User: How can a nanobody cover a greasy helical surface while accommodating the charged residues around it? The target is a WXG100 family type VII secretion target from Paenibacillus.

Target: MPIRVDVGILESIARQVRSGSRQISDEGRRVNSSVQEMTWKGNAYQRFIADYQTTYTKLNRTVDQMESFADLLERVAEAFRQADLEEDRRRAEQEQREREARARARANVQK

Starting nanobody: DVQLVESGGGLVQPGGSLRLSCAASESILGDSAMAWYRQGPGEQRELVAVILSGGIRAYADSVKGRFTISRDNAKNMVYLLMSNLRPEDTAVYYCNRFESEPWGQGTQVTVSS

Structure prediction before any mutation:
Amino acid sequence: MPIRVDVGILESIARQVRSGSRQISDEGRRVNSSVQEMTWKGNAYQRFIADYQTTYTKLNRTVDQMESFADLLERVAEAFRQADLEEDRRRAEQEQREREARARARANVQK
Amino acid sequence: DVQLVESGGGLVQPGGSLRLSCAASESILGDSAMAWYRQGPGEQRELVAVILSGGIRAYADSVKGRFTISRDNAKNMVYLLMSNLRPEDTAVYYCNRFESEPWGQGTQVTVSS
Repeated sequence: MPIRVDVGILESIARQVRSGSRQISDEGRRVNSSVQEMTWKGNAYQRFIADYQTTYTKLNRTVDQMESFADLLERVAEAFRQADLEEDRRRAEQEQREREARARARANVQK
Repeated sequence: DVQLVESGGGLVQPGGSLRLSCAASESILGDSAMAWYRQGPGEQRELVAVILSGGIRAYADSVKGRFTISRDNAKNMVYLLMSNLRPEDTAVYYCNRFESEPWGQGTQVTVSS
């Protein structure tokens, strides 16, 4: 089932995605600072750090993907806004030409 | 470098329907937002429809409710189903990845009595 969305909805989704990505990034940095400040060392710590670093890398990739998606939505929304403004301009010009043509036709039909 | 070939245009009466097709040379379509554009006589090329990789679809106001964009990633195809056509839909229609160049030859749609 096709879902049709308007420009305003695209822009709202972009804002929500960007806000979410920033929150995730901020939480990730906070956790990372806590991990870097740990004073415990040893073999168990080293295994934990390896797994943690893999997870943190994946988190940052996800944040980047969310930002790229938000950017794309904004560009699509702006492209349609411009197309719709141009269509409005063309319609207005066509209506004006039609009014002028009717006025000329009435002027030619006189008694 | 992906090659895109448009087809399916033709002459149709007002109120008629056409389905445009866009064939891609490679399987890159699954990761890309795909779009249809059109250029009428003496006009700038304008965006008509977009389909995102996730399936979200958006349309210019002038075609909402009449046109449907779709994609078949397994066949590397994008489609534009045009219904209730009007003379002002007369244009050369182009398919491309959103915001991408270069352009193909397009396919002519002419709506006339």

Reply: It has to match both shape and charge. All structures and outcomes here come from computation, with no experimental test. Numbering is sequential along each chain, not by an antibody scheme. Each step modifies the running best, initially the starting nanobody, and is compared with it.

User: Step 1 is L52→Y/R57→K in the binder's CDR2. L52 grazes target F69, L72, L73 and V76, and R57 rests on target P2.

Reply: This is far less likely to bind, by the model, and is dropped. No reliable pose emerges; tyrosine may crowd the helix, but either substitution could be responsible.

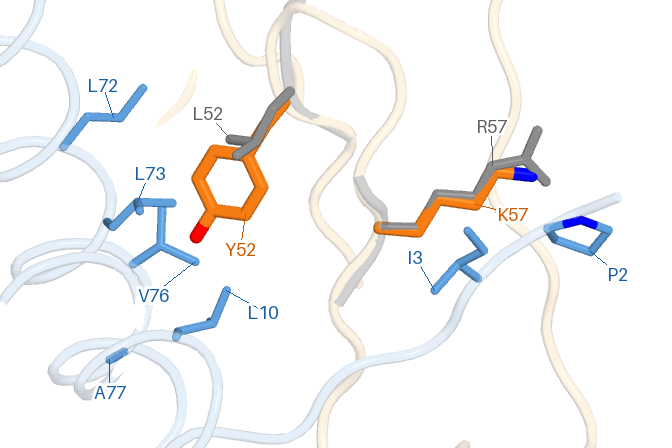
L52→Y/R57→K overlaid on the earlier pose near target P2, L72 and V76, with old side chains gray, new ones orange and target residues blue. Dashes in these pictures mark polar contacts in a single prediction; the text goes by what most predictions agree on, which may be fewer bonds.

User: Step 2 is R57→T/A58→V. Binder R57 touches target P2, and A58, also in CDR2, touches F80.

Reply: The pair is predicted to destabilize the complex greatly and is discarded. The placement is uncertain, so contacts cannot explain why.

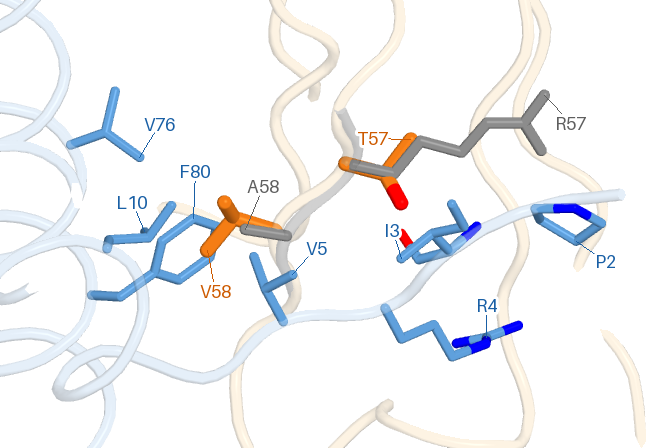
R57→T/A58→V overlaid on the earlier pose near target P2, L10 and F80.

User: Step 3 is L52→M/F98→Y. Binder L52 skims the helix, while CDR3's F98 lies against target L72, R75, V76 and A79.

Reply: Binding becomes much less likely, by the model, so the start stays. Without a dependable pose, one can only suspect that tyrosine's hydroxyl suits this largely nonpolar patch poorly.

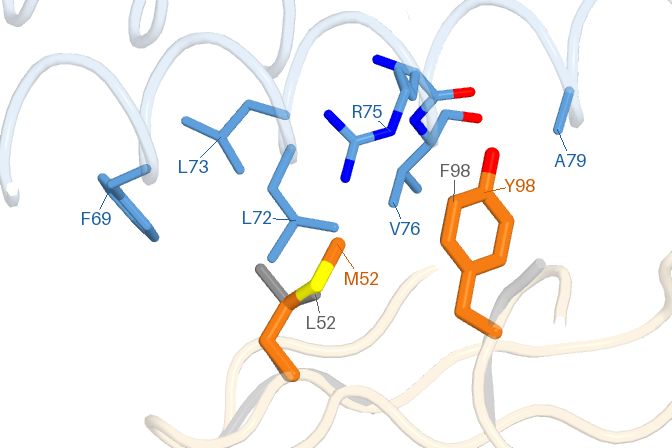
L52→M/F98→Y overlaid on the earlier pose near target L72, R75 and V76.

User: Step 4 is A33→H/A58→M. Binder A33, in CDR1, meets target L72, and A58 meets F80.

Reply: A large predicted destabilization rules this out. The model cannot settle on an arrangement; perhaps one of the enlarged side chains lacks room.

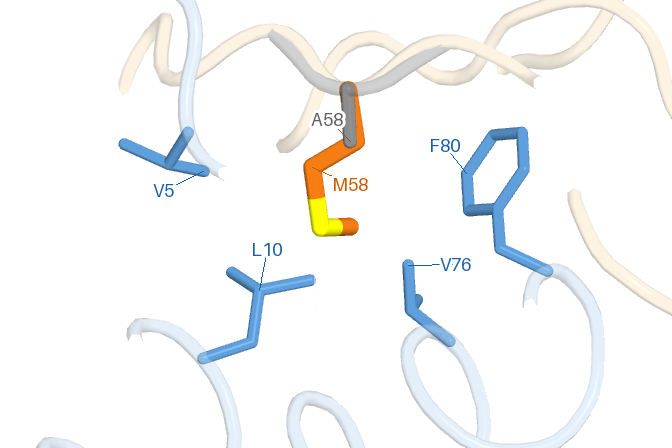
A58→M overlaid on the earlier pose near target L10, V76 and F80.

User: Step 5 is L52→K/A58→Y, replacing the binder's light helix contact and its alanine against target F80.

Reply: The variant is less likely to bind, by the model, and is not kept. It docks differently: K52 forms salt bridges with target D84 and D88, while Y58 touches V7, R81 and L85 and hydrogen-bonds to D84. These contacts apparently do not make up for the original fit.

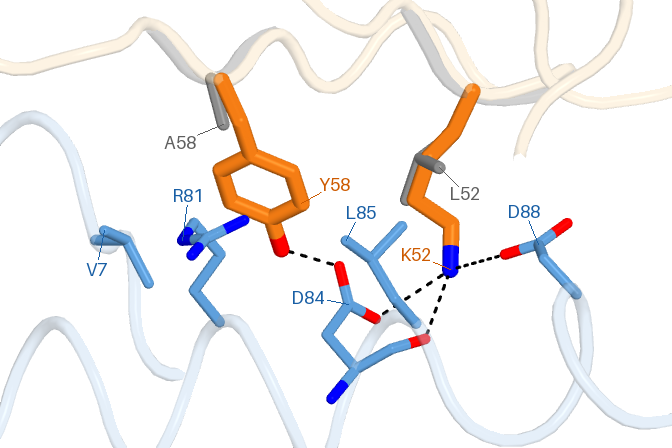
L52→K/A58→Y, with the old binder overlaid on the new pose, near target D84, L85 and D88.

User: Step 6 is A58→F/F98→L. Binder A58 contacts target F80, and F98 covers the stretch from L72 to A79.

Reply: Predicted stability falls sharply, and the start remains. No pose is trustworthy, but a ring may be too big at 58, or leucine too small at 98.

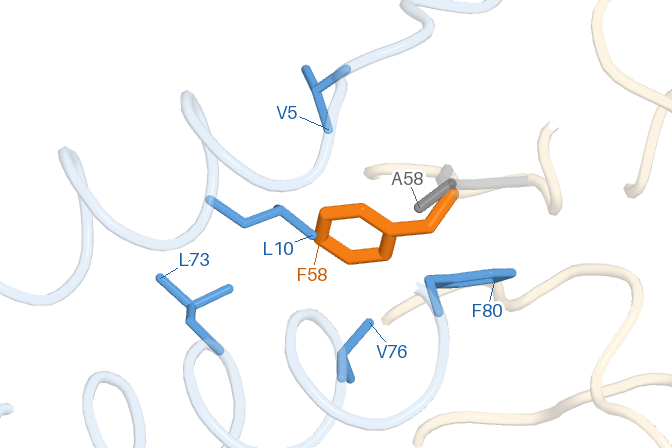
A58→F overlaid on the earlier pose near target L10, V76 and F80.

User: Step 7 is A33→G/A58→M, changing the binder alanines against target L72 and F80.

Reply: By the model, this is far less likely to bind, and it is set aside. The pose is unresolved. Methionine has now fared badly with two different partners, which casts suspicion on it without isolating it.

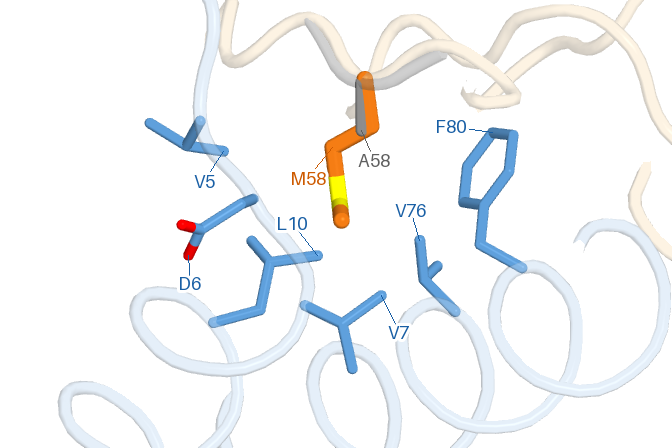
A58→M overlaid on the earlier pose near target V5, L10 and F80.

User: Step 8 is Y59→Q/F98→V. Binder Y59, in CDR2, leans on target R4, and F98 on the helix around V76.

Reply: These substitutions are predicted to destabilize the complex severely and are dropped. No clear docking remains, possibly because both remove broad aromatic surfaces.

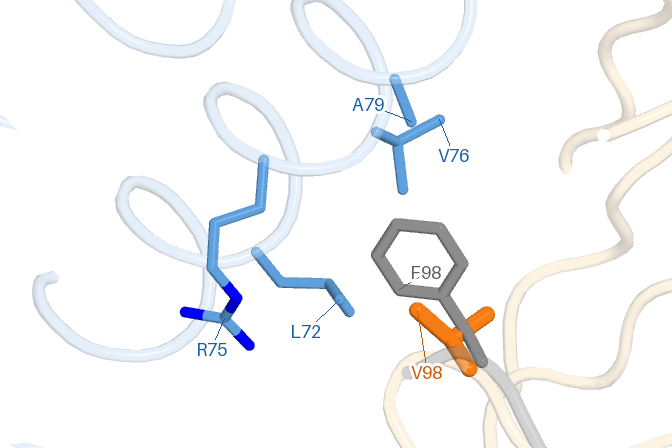
F98→V overlaid on the earlier pose near target L72, R75, V76 and A79.

User: Step 9 is R57→Y/F98→M, at the binder's contacts with target P2 and the helix around V76.

Reply: The start stays ahead, as this is much less likely to bind, by the model. Its placement is unreliable. Every replacement of F98 has accompanied a loss, suggesting that phenylalanine fits especially well, though none came alone.

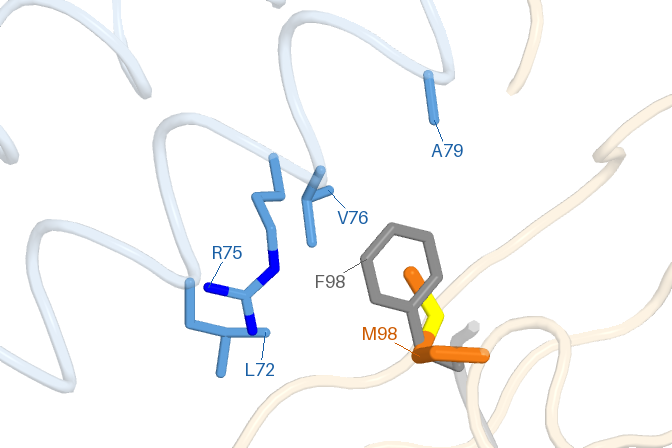
F98→M overlaid on the earlier pose near target L72, R75, V76 and A79.

User: Step 10 is A58→S/Y59→L. These binder residues touch target F80 and R4, respectively.

Reply: The complex is predicted to be greatly destabilized, so neither carries forward. No firm pose appears. Serine may be too polar beside F80, or R4 may miss the tyrosine ring.

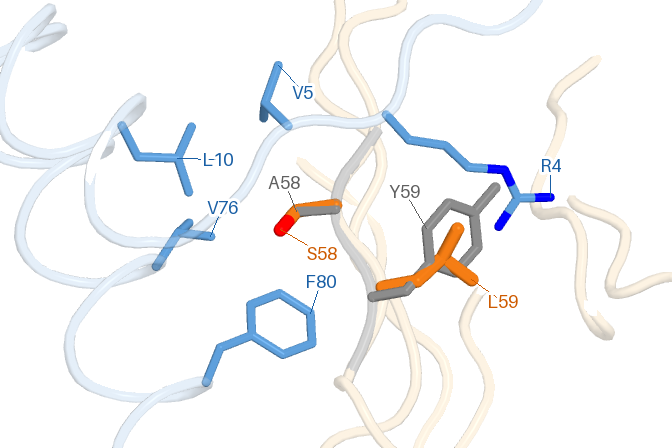
A58→S/Y59→L overlaid on the earlier pose near target R4, L10 and F80.

User: Step 11 is L52→D/R57→F. Binder L52 brushes target F69, L72, L73 and V76, and R57 contacts P2.

Reply: Far less likely to bind, by the model, this pair is rejected too. The geometry is uncertain, though a carboxylate among hydrophobic residues could be costly.

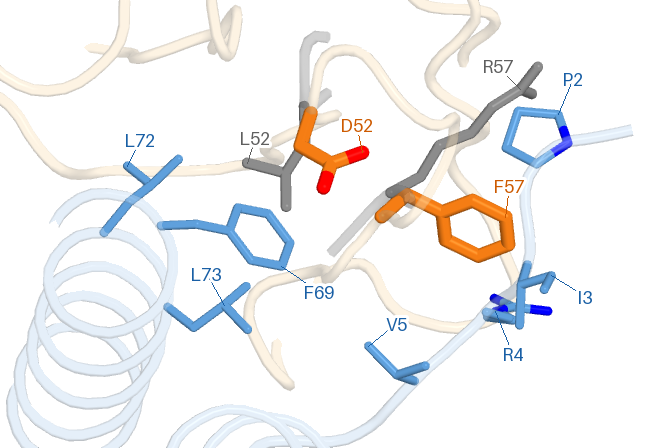
L52→D/R57→F near target P2, F69, L72 and L73.

User: Step 12 is A58→Y/E99→Y. Binder A58 touches target F80, and CDR3's E99 forms a salt bridge with R75.

Reply: Strong destabilization is predicted, leaving the start in place. There is no credible pose; added bulk and lost charge are both plausible causes.

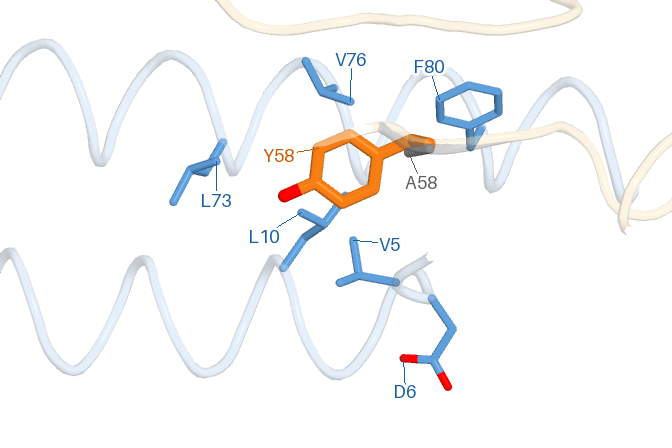
A58→Y overlaid on the earlier pose near target L10, V76 and F80.

User: Step 13 is E99→Q alone, at the binder's salt bridge with target R75.

Reply: This makes binding far less likely, by the model, and is discarded. The pose becomes uncertain. Glutamine keeps roughly glutamate's shape, so the missing negative charge is the likely cause.

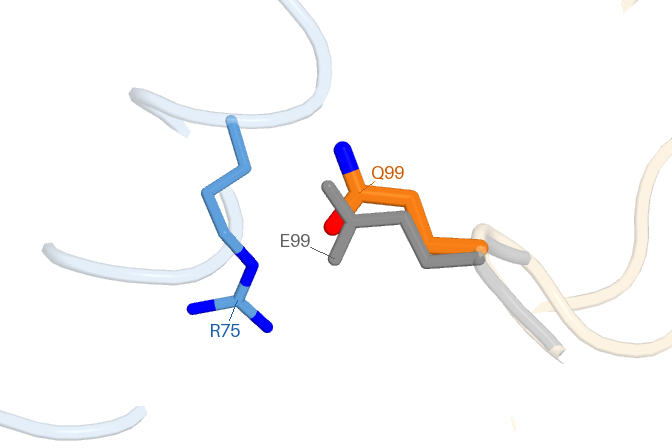
E99→Q overlaid on the earlier pose beside target R75.

User: Step 14 is G54→V/A58→V in CDR2. Binder G54 has no consistent target contact, and A58 touches F80.

Reply: The pair is predicted to stabilize the complex and becomes the running best. V54 reaches target F69, and V58 touches L10 and V76 as well as F80, although binder E43 loses its salt bridge with R90. Compact nonpolar groups probably fill spare space. V58 also appeared in step 2's loss, so it cannot take the credit alone.

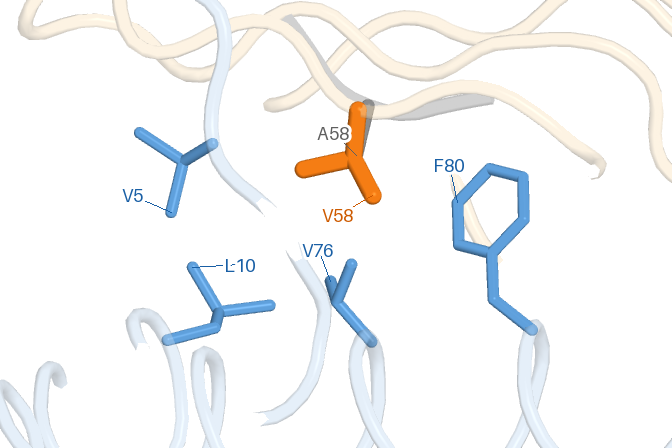
A58→V near target V5, L10, V76 and F80.

User: Step 15 is I56→T/E99→D. Binder I56, in CDR2, rests against target V5, and E99 pairs with R75.

Reply: By the model, binding is less likely, so step 14's design stays. The pose shifts, T56 only grazes target A79, and D99 has no lasting contact. Aspartate may be too short for R75, or threonine too polar for V5.

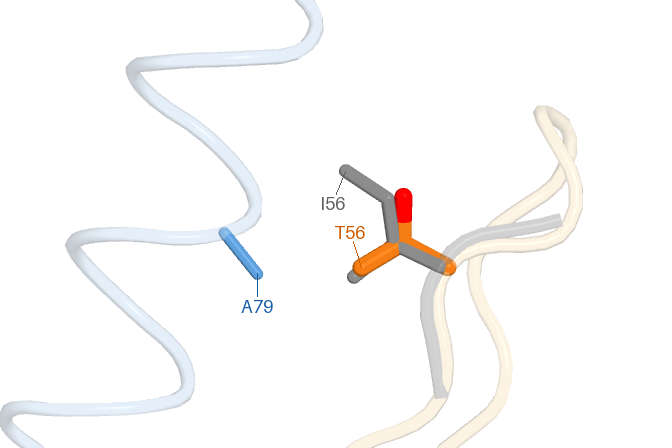
I56→T, with the old binder overlaid on the new pose, near target A79.

User: Step 16 is R57→Q. In the running best, binder R57 touches target P2 and makes backbone-to-backbone hydrogen bonds with I3 and V5.

Reply: Stabilization is predicted, and this becomes the running best. Q57 keeps those bonds and contacts target R4 instead of P2, while binder T68 gains a hydrogen bond to R4. Removing a positive charge near R4 may help. Earlier neutral replacements fared badly, but they came with other substitutions and lacked V54.

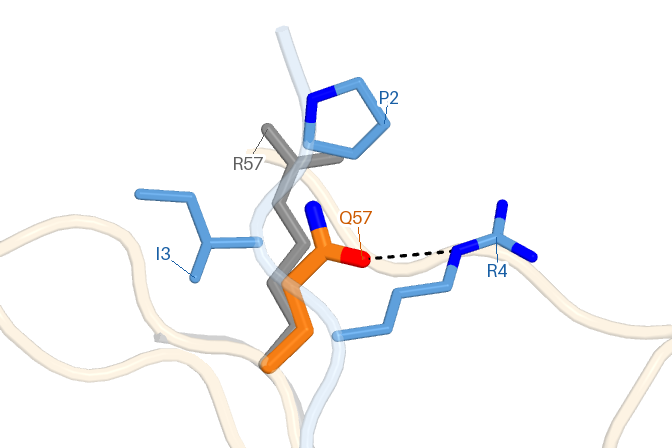
R57→Q near target P2, I3 and R4.

User: Step 17 is A33→D/Q57→V. Binder A33 touches target L72; Q57 touches R4 and bonds through its backbone to I3 and V5.

Reply: This is more likely to bind, by the model, and is kept. V57 retains the backbone bonds and contacts both target P2 and R4, while D33 only brushes L72. Binder E43 regains its salt bridge with R90, but V50 and V58 lose V76, and T68 loses its bond to R4. Valine may favor an extended backbone, though the two substitutions' effects cannot be separated.

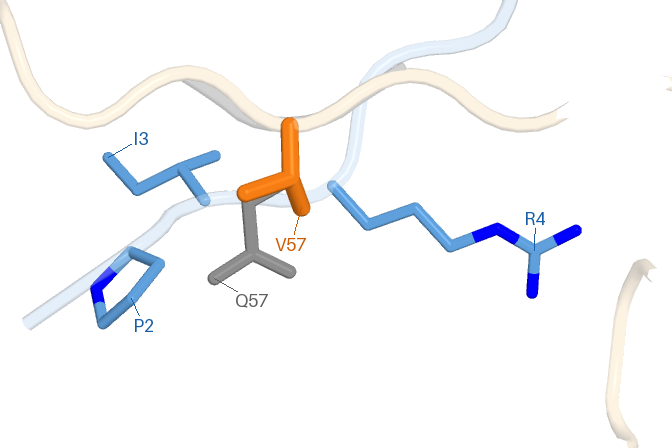
Q57→V near target P2, I3 and R4.

User: Which design is best overall?

Reply: Step 17's, carrying A33→D/G54→V/R57→V/A58→V. It is far more likely to bind than the start, by the model, and its predicted interface is confident.

Final nanobody: DVQLVESGGGLVQPGGSLRLSCAASESILGDSDMAWYRQGPGEQRELVAVILSVGIVVYADSVKGRFTISRDNAKNMVYLLMSNLRPEDTAVYYCNRFESEPWGQGTQVTVSS

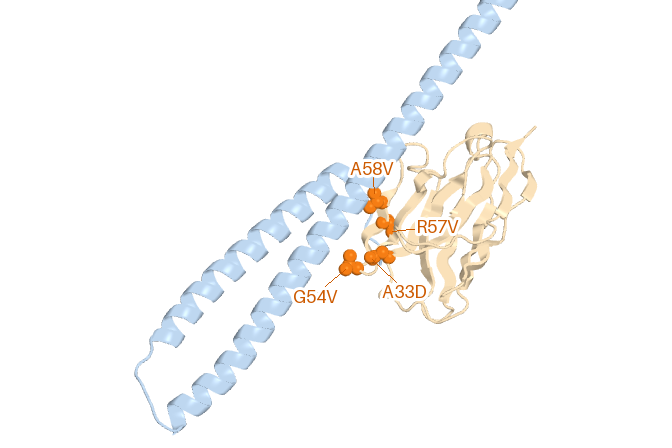
The final complex, with the target pale blue, the binder pale orange and side chains that differ from the start as orange spheres.

User: What does this target want from a binder?

Reply: The predictions favor compact hydrophobic side chains in the binder's CDR2: V54 against target F69, I56 against V5, and V58 against L10 and F80. Binder L47, V50 and A60 help cover F80. An uncharged residue suits position 57, whose backbone pairs with the target's N-terminal loop, and Y59 lies against R4.

In CDR3, they favor F98 across the helix and E99 paired with target R75, the charge best supported by a single substitution. At the rim, binder E43 and E46 pair with target R90, and K64 with D6.

They disfavor neutralizing E99. With less certainty, because the substitutions came in pairs, avoid shortening E99, putting bulky residues at 58, or replacing L52, I56, Y59 or F98.